Binder design against uracil phosphoribosyltransferase

The target was uracil phosphoribosyltransferase from Alphaproteobacteria.

Target sequence: MNVTVLDHPLINHYMTIIRNKNTSSSEFKSLAKRVSILMGFEVFKELTVNDHKIETPLENYDGIKINEPYPCLVSILRAGSIVVDGLSEVLPYCSTGYIGIFRDEKSLKPQTYFEKLPSNISKRKIFLCDPMLATGGSIIKSIQILNSYNCNDISIVSLLSSEIGIKNIVKKYPNYRIYTAQKDLNLNDKGFIVPGLGDAGDRLYDT

Starting minibinder sequence: QSLSERRALARRMAARLLRLSDESGGEDMAAIMDQFYEETRRMFPDPSELDRFWNRLMRAVAELNRRRRR

The predicted pose of the binder on its target:
């Protein structure tokens, strides 16, 4: 199964603080980044390596290095950048991409307002980052955009996911991996994850 | 403000947003988006008016990007 819920006691501790309505936006942002850093240890297990010979001050050593090209971390704006920032602390050589999605009130469909992707993105492993996997709509739209650039090696990284949103993505993209710090069962009638944490964008930016 | 004035404002803000994005090479996009959201929130304290203008701004950004790519 291509879905990983990290379920680590340290992550669960920080997620409890993140979920608390009384946690300030500055502490929320700091801890969301920290959870993303901790997730990097698991997320980057799918990277491949090659042999790499070095010399220590004492003798030769048969080491390893991560295969190039390094991954591209793609933020679903605005909130996805906190996950990218955390993962970039773990592997600082990743390239970064941005996709901005909004729901057009006239068509009621997701629309792209912004794409900034590196020119060689089709050659890279992609980690698509959004702290909230609610319905999966923004993530599915972002995957469609990435597929139009011939990017087909995609994993999703979220802090909190709904069971419903995970199922929607797995149904459409059964071969893509999903990493999430925690999972909740339900969405409310506004599409928010419940019990959830509220709106991640509002919590991050004090709006 | 009239609807015409709000459309003109959204187009000017969209152009400024894209200029800042181009100048930064995309690296500060979260901060740029937050700056514009805060500017919009100050102009439109009523949440429904804020949401309507934000949608108009995002549509203006999308339109300008399509024109630049042609």

All structures and binding effects described here came from computation, not measurement.

Variant 1. A30P in the binder's helix 2 was paired with D51R in helix 3. Ala30 had only grazed the target's Leu77, Arg78, Ser81 and Tyr205, and Asp51 its Glu105. The pair came out ahead in the prediction and became the baseline. Pro30 packed against Leu77, Ser81 and Tyr98, while Arg51 remained peripheral. Proline's ring may have filled a gap, and the charge reversal may have suited the acidic Glu105.

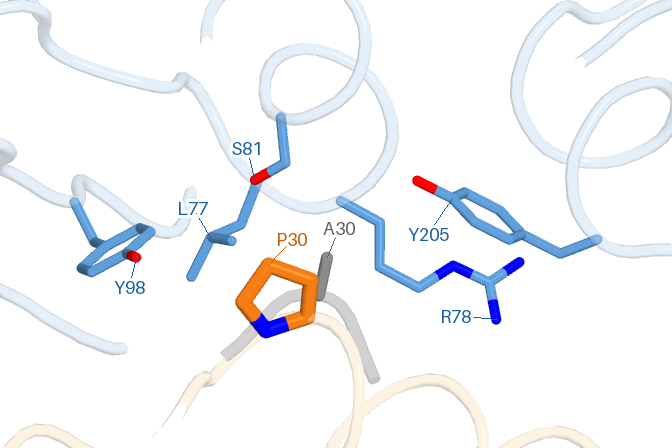
A30P is shown with the old side chain in gray, the new one in orange, and the target's Leu77, Arg78, Ser81, Tyr98 and Tyr205 in blue. Here and below, any dashes link polar atoms that lie close in one sampled model; only those that persist from model to model count as bonds in the text.

Variant 2. R51F and R59K both altered helix 3. Arg51 had brushed the target's Glu105, while Arg59 had packed against Phe102 and the like-charged Lys106 and formed a salt bridge with Asp104. The predicted effect was negative, so the baseline stood. Phe51 rested on Glu105, and Lys59 kept Phe102 and the salt bridge but left Lys106. Reduced packing or the loss of a positive charge near Glu105 could have been responsible.

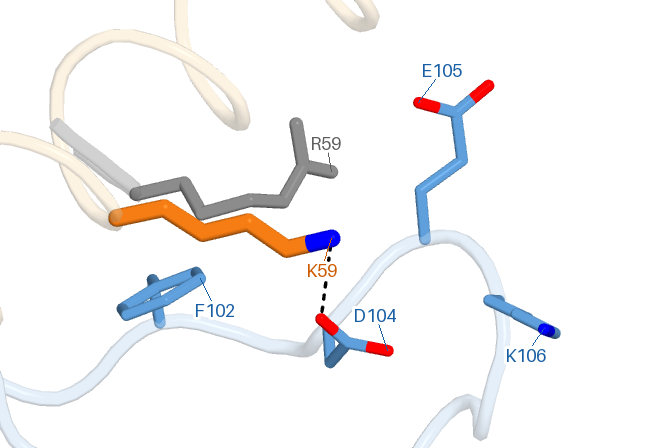
R59K is shown with the target's Phe102, Asp104, Glu105 and Lys106.

Variant 3. M33L replaced a helix 2 methionine that lay against the target's Arg78 and Tyr113. It was expected to enhance affinity and was kept. Leu33 held both contacts and added Leu77, suggesting that a branched, less flexible side chain fitted this pocket better. Elsewhere, the binder's Gly25 gained a backbone hydrogen bond to the target's Lys116, and its Arg59 no longer sat close to the positive charge of Lys106.

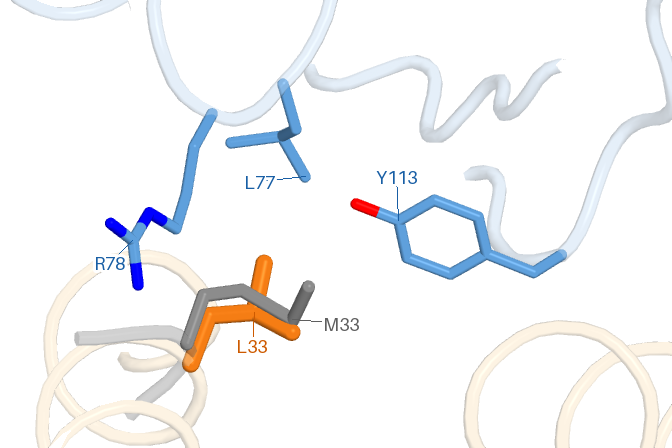
M33L is shown with the target's Leu77, Arg78 and Tyr113.

Variant 4. E27D and Y37F came together in helix 2. Glu27 had made only glancing contact with the target's Tyr98 and Lys116, and Tyr37 had rested on Arg78 and Thr207. The combination was predicted to be helpful and became the baseline. Asp27 formed a salt bridge with Lys116 and a backbone hydrogen bond to Tyr98. Phe37 added packing on Tyr205, whose backbone also accepted a hydrogen bond from the binder's Arg41. Either replacement could have supplied the gain.

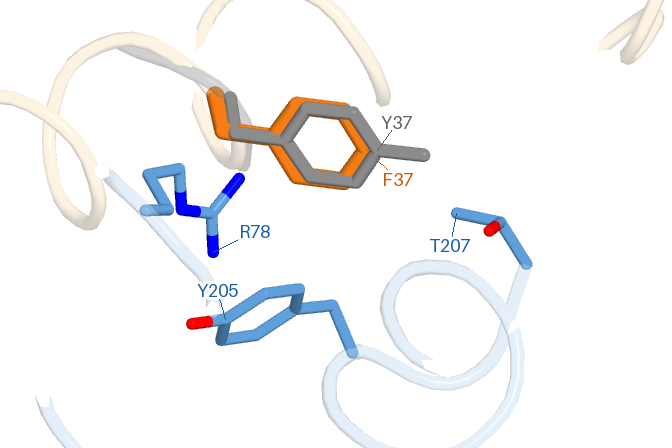
Y37F is shown with the target's Arg78, Tyr205 and Thr207.

Variant 5. R51E accompanied R59K in helix 3. Arg51 had skimmed the target's Glu105, and Arg59 had contacted Phe102 and Lys106 and paired with Asp104. This variant came out behind in the prediction and was dropped. Glu51 found no steady partner, and Lys59 retained only Phe102. The binder's Asn55 lost its hold on Phe102 and the Glu105 backbone, and Arg41 lost its bond to Tyr205. An added acid may have suited the acidic loop poorly, though R59K could also have contributed.

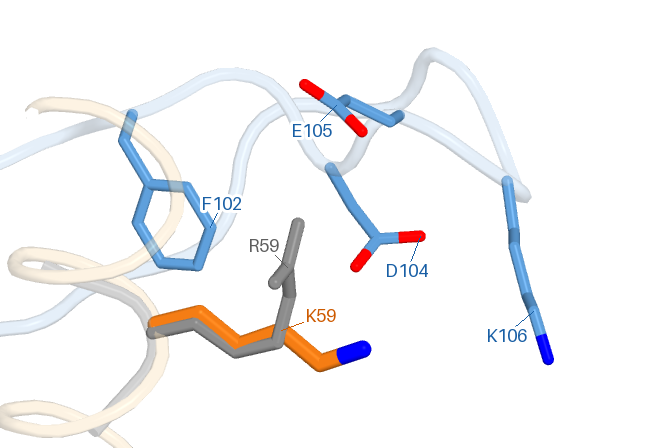
R59K is shown beside the target's Phe102, Asp104, Glu105 and Lys106.

Variant 6. M29Q and P30S changed neighbors early in helix 2, where Met29 had packed against the target's Leu77 and Phe114, and Pro30 against Tyr98. They were expected to reduce affinity and were discarded. Gln29 lay against Tyr98, Phe114 and Lys116, and Ser30 hydrogen-bonded to Ser81. The binder gained packing on Phe114, but Gly25 and Asp27 lost their bonds to Lys116, and Leu33 left Arg78. Polar side chains probably matched this largely hydrophobic patch less well.

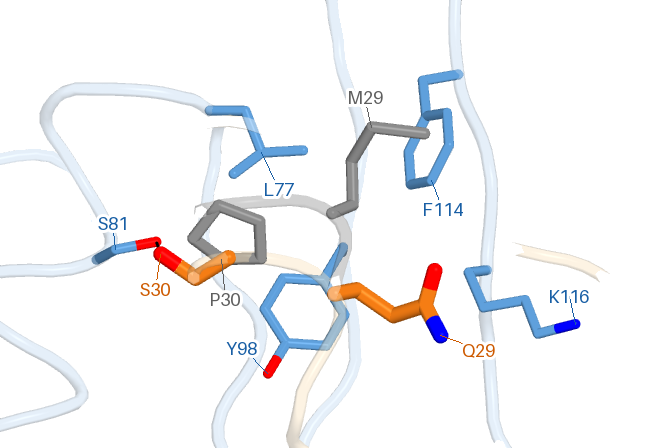
M29Q and P30S are shown with the target's Leu77, Ser81, Tyr98, Phe114 and Lys116.

Variant 7. F37W enlarged the helix 2 ring that sat against the target's Arg78, Tyr205 and Thr207. The prediction was essentially unchanged, and Phe37 stayed. Trp37 packed only on Arg78 and hydrogen-bonded to the Tyr205 backbone, while the binder's Arg41 lost its own bond there. The exchanged contacts apparently balanced out.

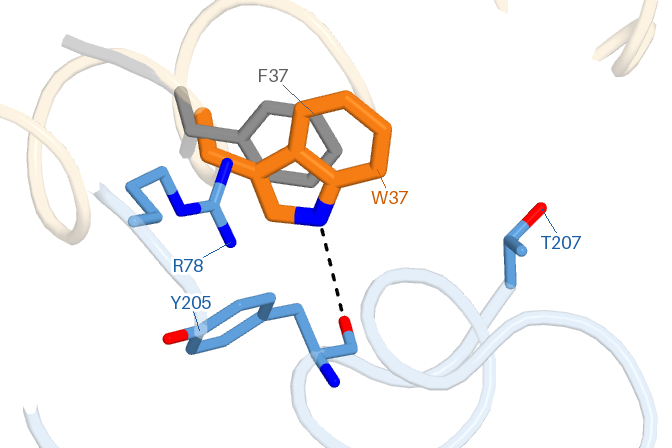
F37W is shown with the target's Arg78, Tyr205 and Thr207.

Variant 8. D34H in helix 2 was combined with A62E in helix 3. Asp34 had formed a salt bridge with the target's Arg78, and Ala62 had rested on Tyr113. The pair was predicted to be harmful and was not kept. The binder adopted a different pose, with His34 merely packing on Arg78 and Glu62 lacking a stable contact. Losing the charge pair or placing an acid at a small nonpolar contact could each have shifted it.

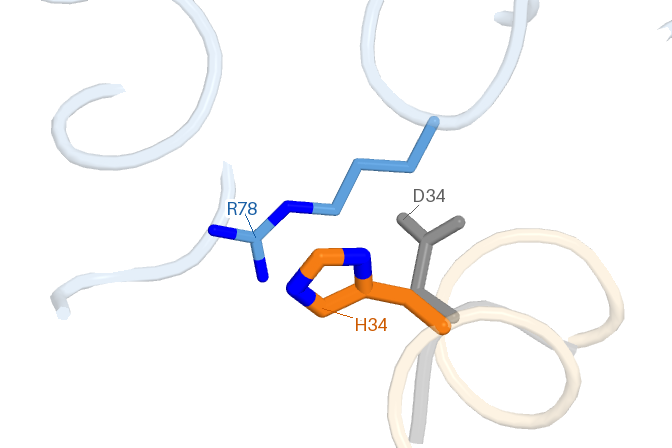
D34H is shown with the target's Arg78, the old binder being superimposed on the new pose.

Variant 9. M58L replaced the helix 3 methionine that touched the target's Phe102 and Tyr113. The predicted effect was positive, and Leu58 joined the baseline. It touched the same two rings, so the contacts alone did not explain the gain. Leucine may have given up less side-chain freedom on settling against them.

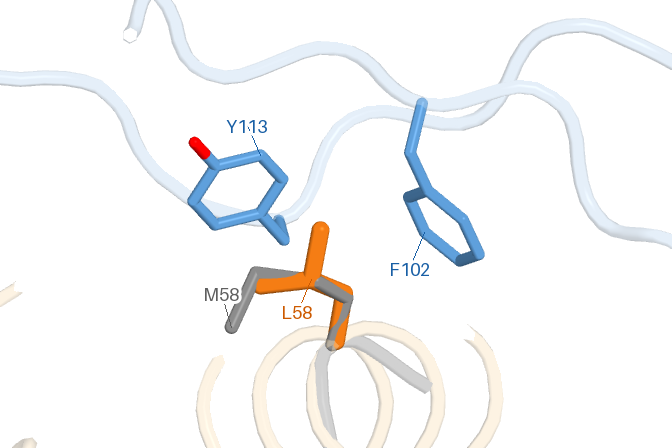
M58L is shown with the target's Phe102 and Tyr113.

Variant 10. V61Y put an aromatic ring in helix 3, where valine had packed against the target's Tyr113. It came out far behind in the prediction, and Val61 was retained. Tyr61 reached Phe114 as well as Tyr113. The binder's Pro30 gained contact with Leu77 and its Asp34 with Tyr205, while Arg41 lost a hydrogen bond to the Asp206 backbone. The added contacts did not explain so large a drop, but the bulky ring may have disturbed the seating of the helices.

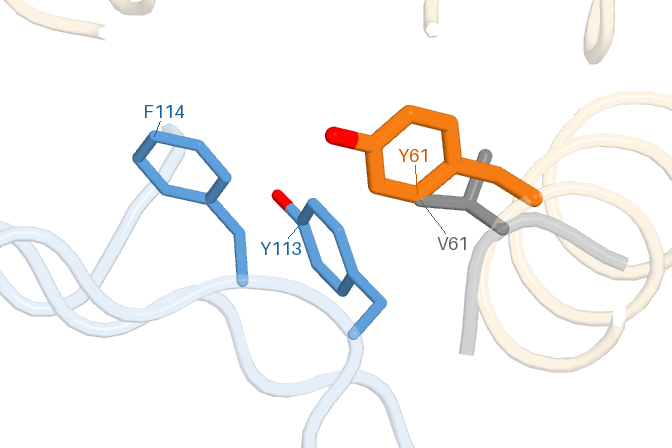
V61Y is shown with the target's Tyr113 and Phe114.

Variant 11. P30A restored the original alanine in helix 2, replacing the proline that lay on the target's Tyr98. This was expected to reduce affinity, so proline stayed. Ala30 only brushed Leu77 and Ser81, and the binder's Arg41 lost its bond to the Tyr205 backbone. Made alone, the reversal showed that proline itself mattered in the model, probably through its contact with the tyrosine ring.

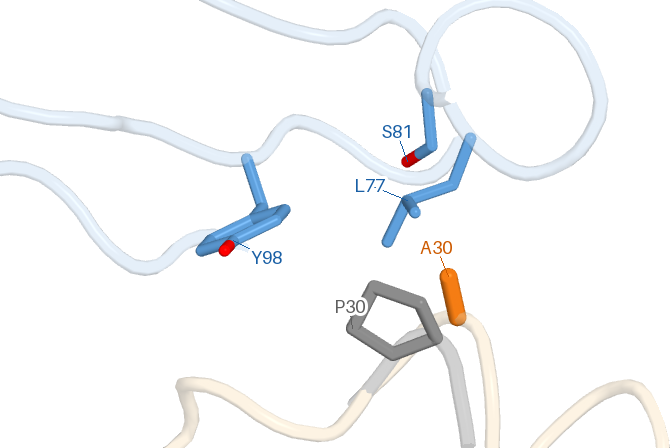
P30A is shown with the target's Leu77, Ser81 and Tyr98.

Variant 12. D27N neutralized the aspartate at the start of helix 2, which had formed a salt bridge with the target's Lys116. It was predicted to be harmless but no better, and the baseline stood. Asn27 made a backbone hydrogen bond to Tyr98 in place of the bridge, suggesting that the charge was dispensable.

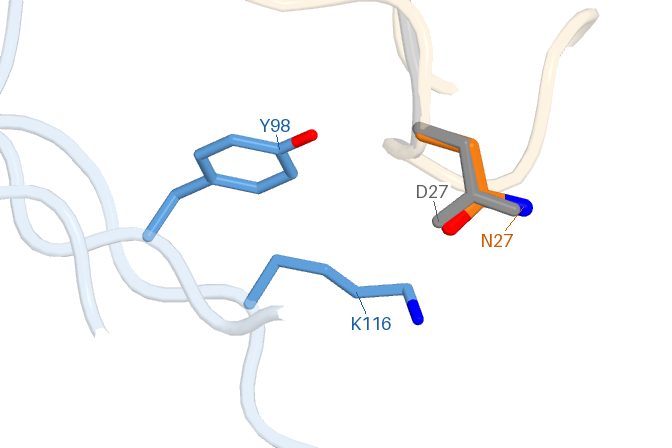
D27N is shown with the target's Tyr98 and Lys116.

Variant 13. L33I in helix 2 came with N55L in helix 3. Leu33 had contacted the target's Leu77, Arg78 and Tyr113, while Asn55 had packed on Phe102 and Glu105 and hydrogen-bonded to the backbone of Arg103 and Glu105. The predicted effect was strongly negative, and both were rejected. Ile33 kept its partners, although the binder's Met29 left Leu77. Leu55 preserved the packing but, lacking an amide, lost the hydrogen bonds. That loss was a plausible cause, though isoleucine may have shared the blame.

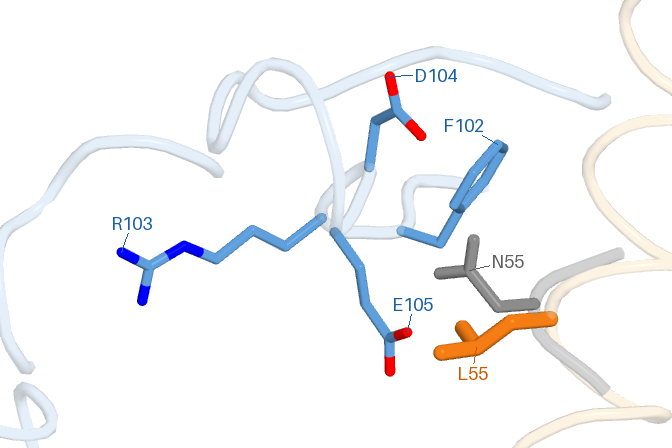
N55L is shown with the target's Phe102, Arg103, Asp104 and Glu105.

Variant 14. R59E and V61M were made in helix 3. Arg59 had lain along the target's Phe102, Asp104 and Lys106, forming a salt bridge with the aspartate, and Val61 had touched Tyr113. The pair was predicted to be harmful, leaving the baseline in place. Met61 still touched Tyr113, and Glu59 kept Phe102 but faced the negative charges of Asp104 and Glu105. The binder's Asn55 lost its packing and its bond to Arg103, despite new contacts from Leu18 and Ala62. Repulsion was a likely contributor, and methionine's length may have added to the cost.

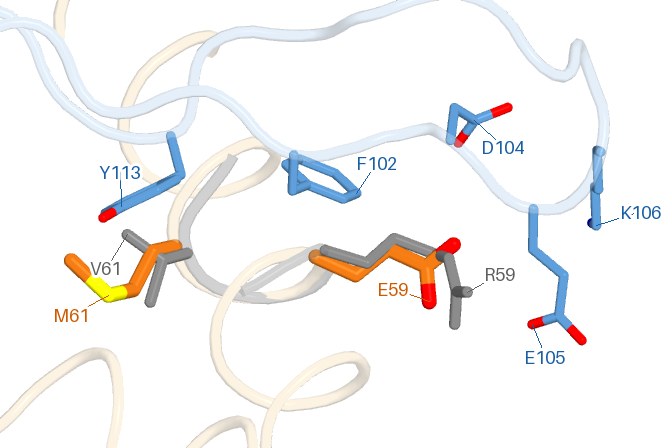
R59E and V61M are shown with the target's Phe102, Asp104, Glu105, Lys106 and Tyr113.

Variant 15. P30G removed the helix 2 ring that packed against the target's Tyr98. It was expected to reduce affinity sharply and was set aside. Gly30 scarcely reached Leu77 and Ser81, though the binder's Asp34 gained contact with Tyr205. Like alanine, glycine missed Tyr98, and its flexibility may also have loosened the helix.

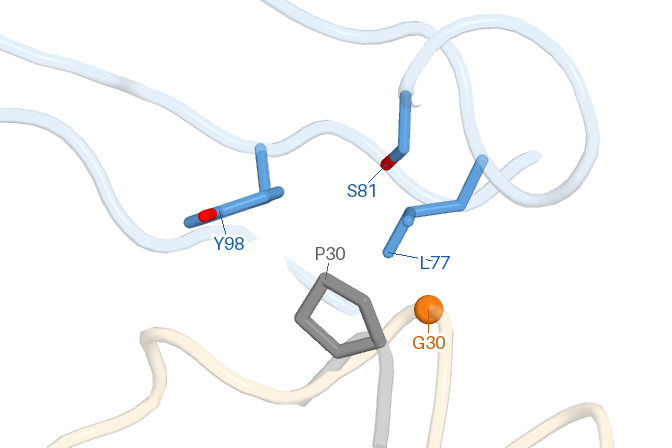
P30G is shown with the target's Leu77, Ser81 and Tyr98.

Variant 16. R52A and V61L changed helix 3, where Arg52 had lightly touched the target's Glu105 and Val61 had rested on Tyr113. They came out behind in the prediction and were not adopted. Ala52 had no lasting contact, and Leu61 still packed on Tyr113. The cost could have come from removing a positive charge near Glu105 or from enlarging position 61.

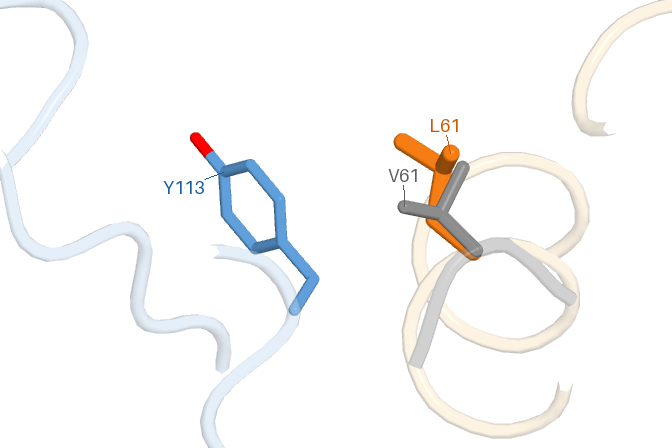
V61L is shown with the target's Tyr113.

The best design was variant 9, which carried E27D, A30P, M33L, Y37F, D51R and M58L. It came out far ahead of the starting design in the prediction, and its interface was modelled with confidence.

Final sequence: QSLSERRALARRMAARLLRLSDESGGDDMPAILDQFFEETRRMFPDPSELRRFWNRLLRAVAELNRRRRR

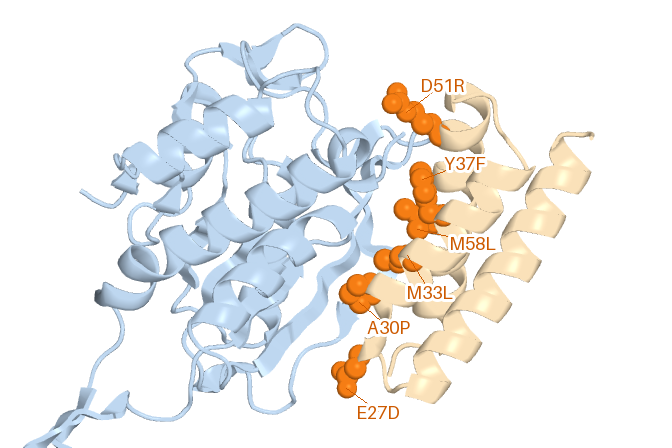
The final complex is shown with the target in pale blue, the binder in pale orange, and side chains that differ from the start as orange spheres.

The predictions favored a binder whose helices 2 and 3 laid compact nonpolar side chains on the target's Leu77, Tyr98, Phe102, Tyr113 and Phe114. Single replacements gave the clearest support for proline at binder position 30 and leucine at 33 and 58. Met29, Val61 and Ala62 completed that surface. Position 37 accepted either phenylalanine or tryptophan against the target's Arg78, and position 27 either aspartate or asparagine.

Around this core, the favored design paired Asp34 with the target's Arg78 and Arg59 with its Asp104. The binder's Asn55 hydrogen-bonded to the backbone of the target's Arg103 and Glu105, its Arg41 to that of Tyr205 and Asp206, and its Asn65 to that of Tyr113. Variants that replaced Asp34, Asn55 or Arg59 all fell behind, although each carried a second replacement.

The predictions argued most clearly against glycine or alanine at binder position 30 and tyrosine at 61. On evidence from paired replacements only, they also disfavored other larger residues at 61, polar residues at 29 and 30, glutamate at 62, and adding acids or removing arginines near the target's Asp104 and Glu105.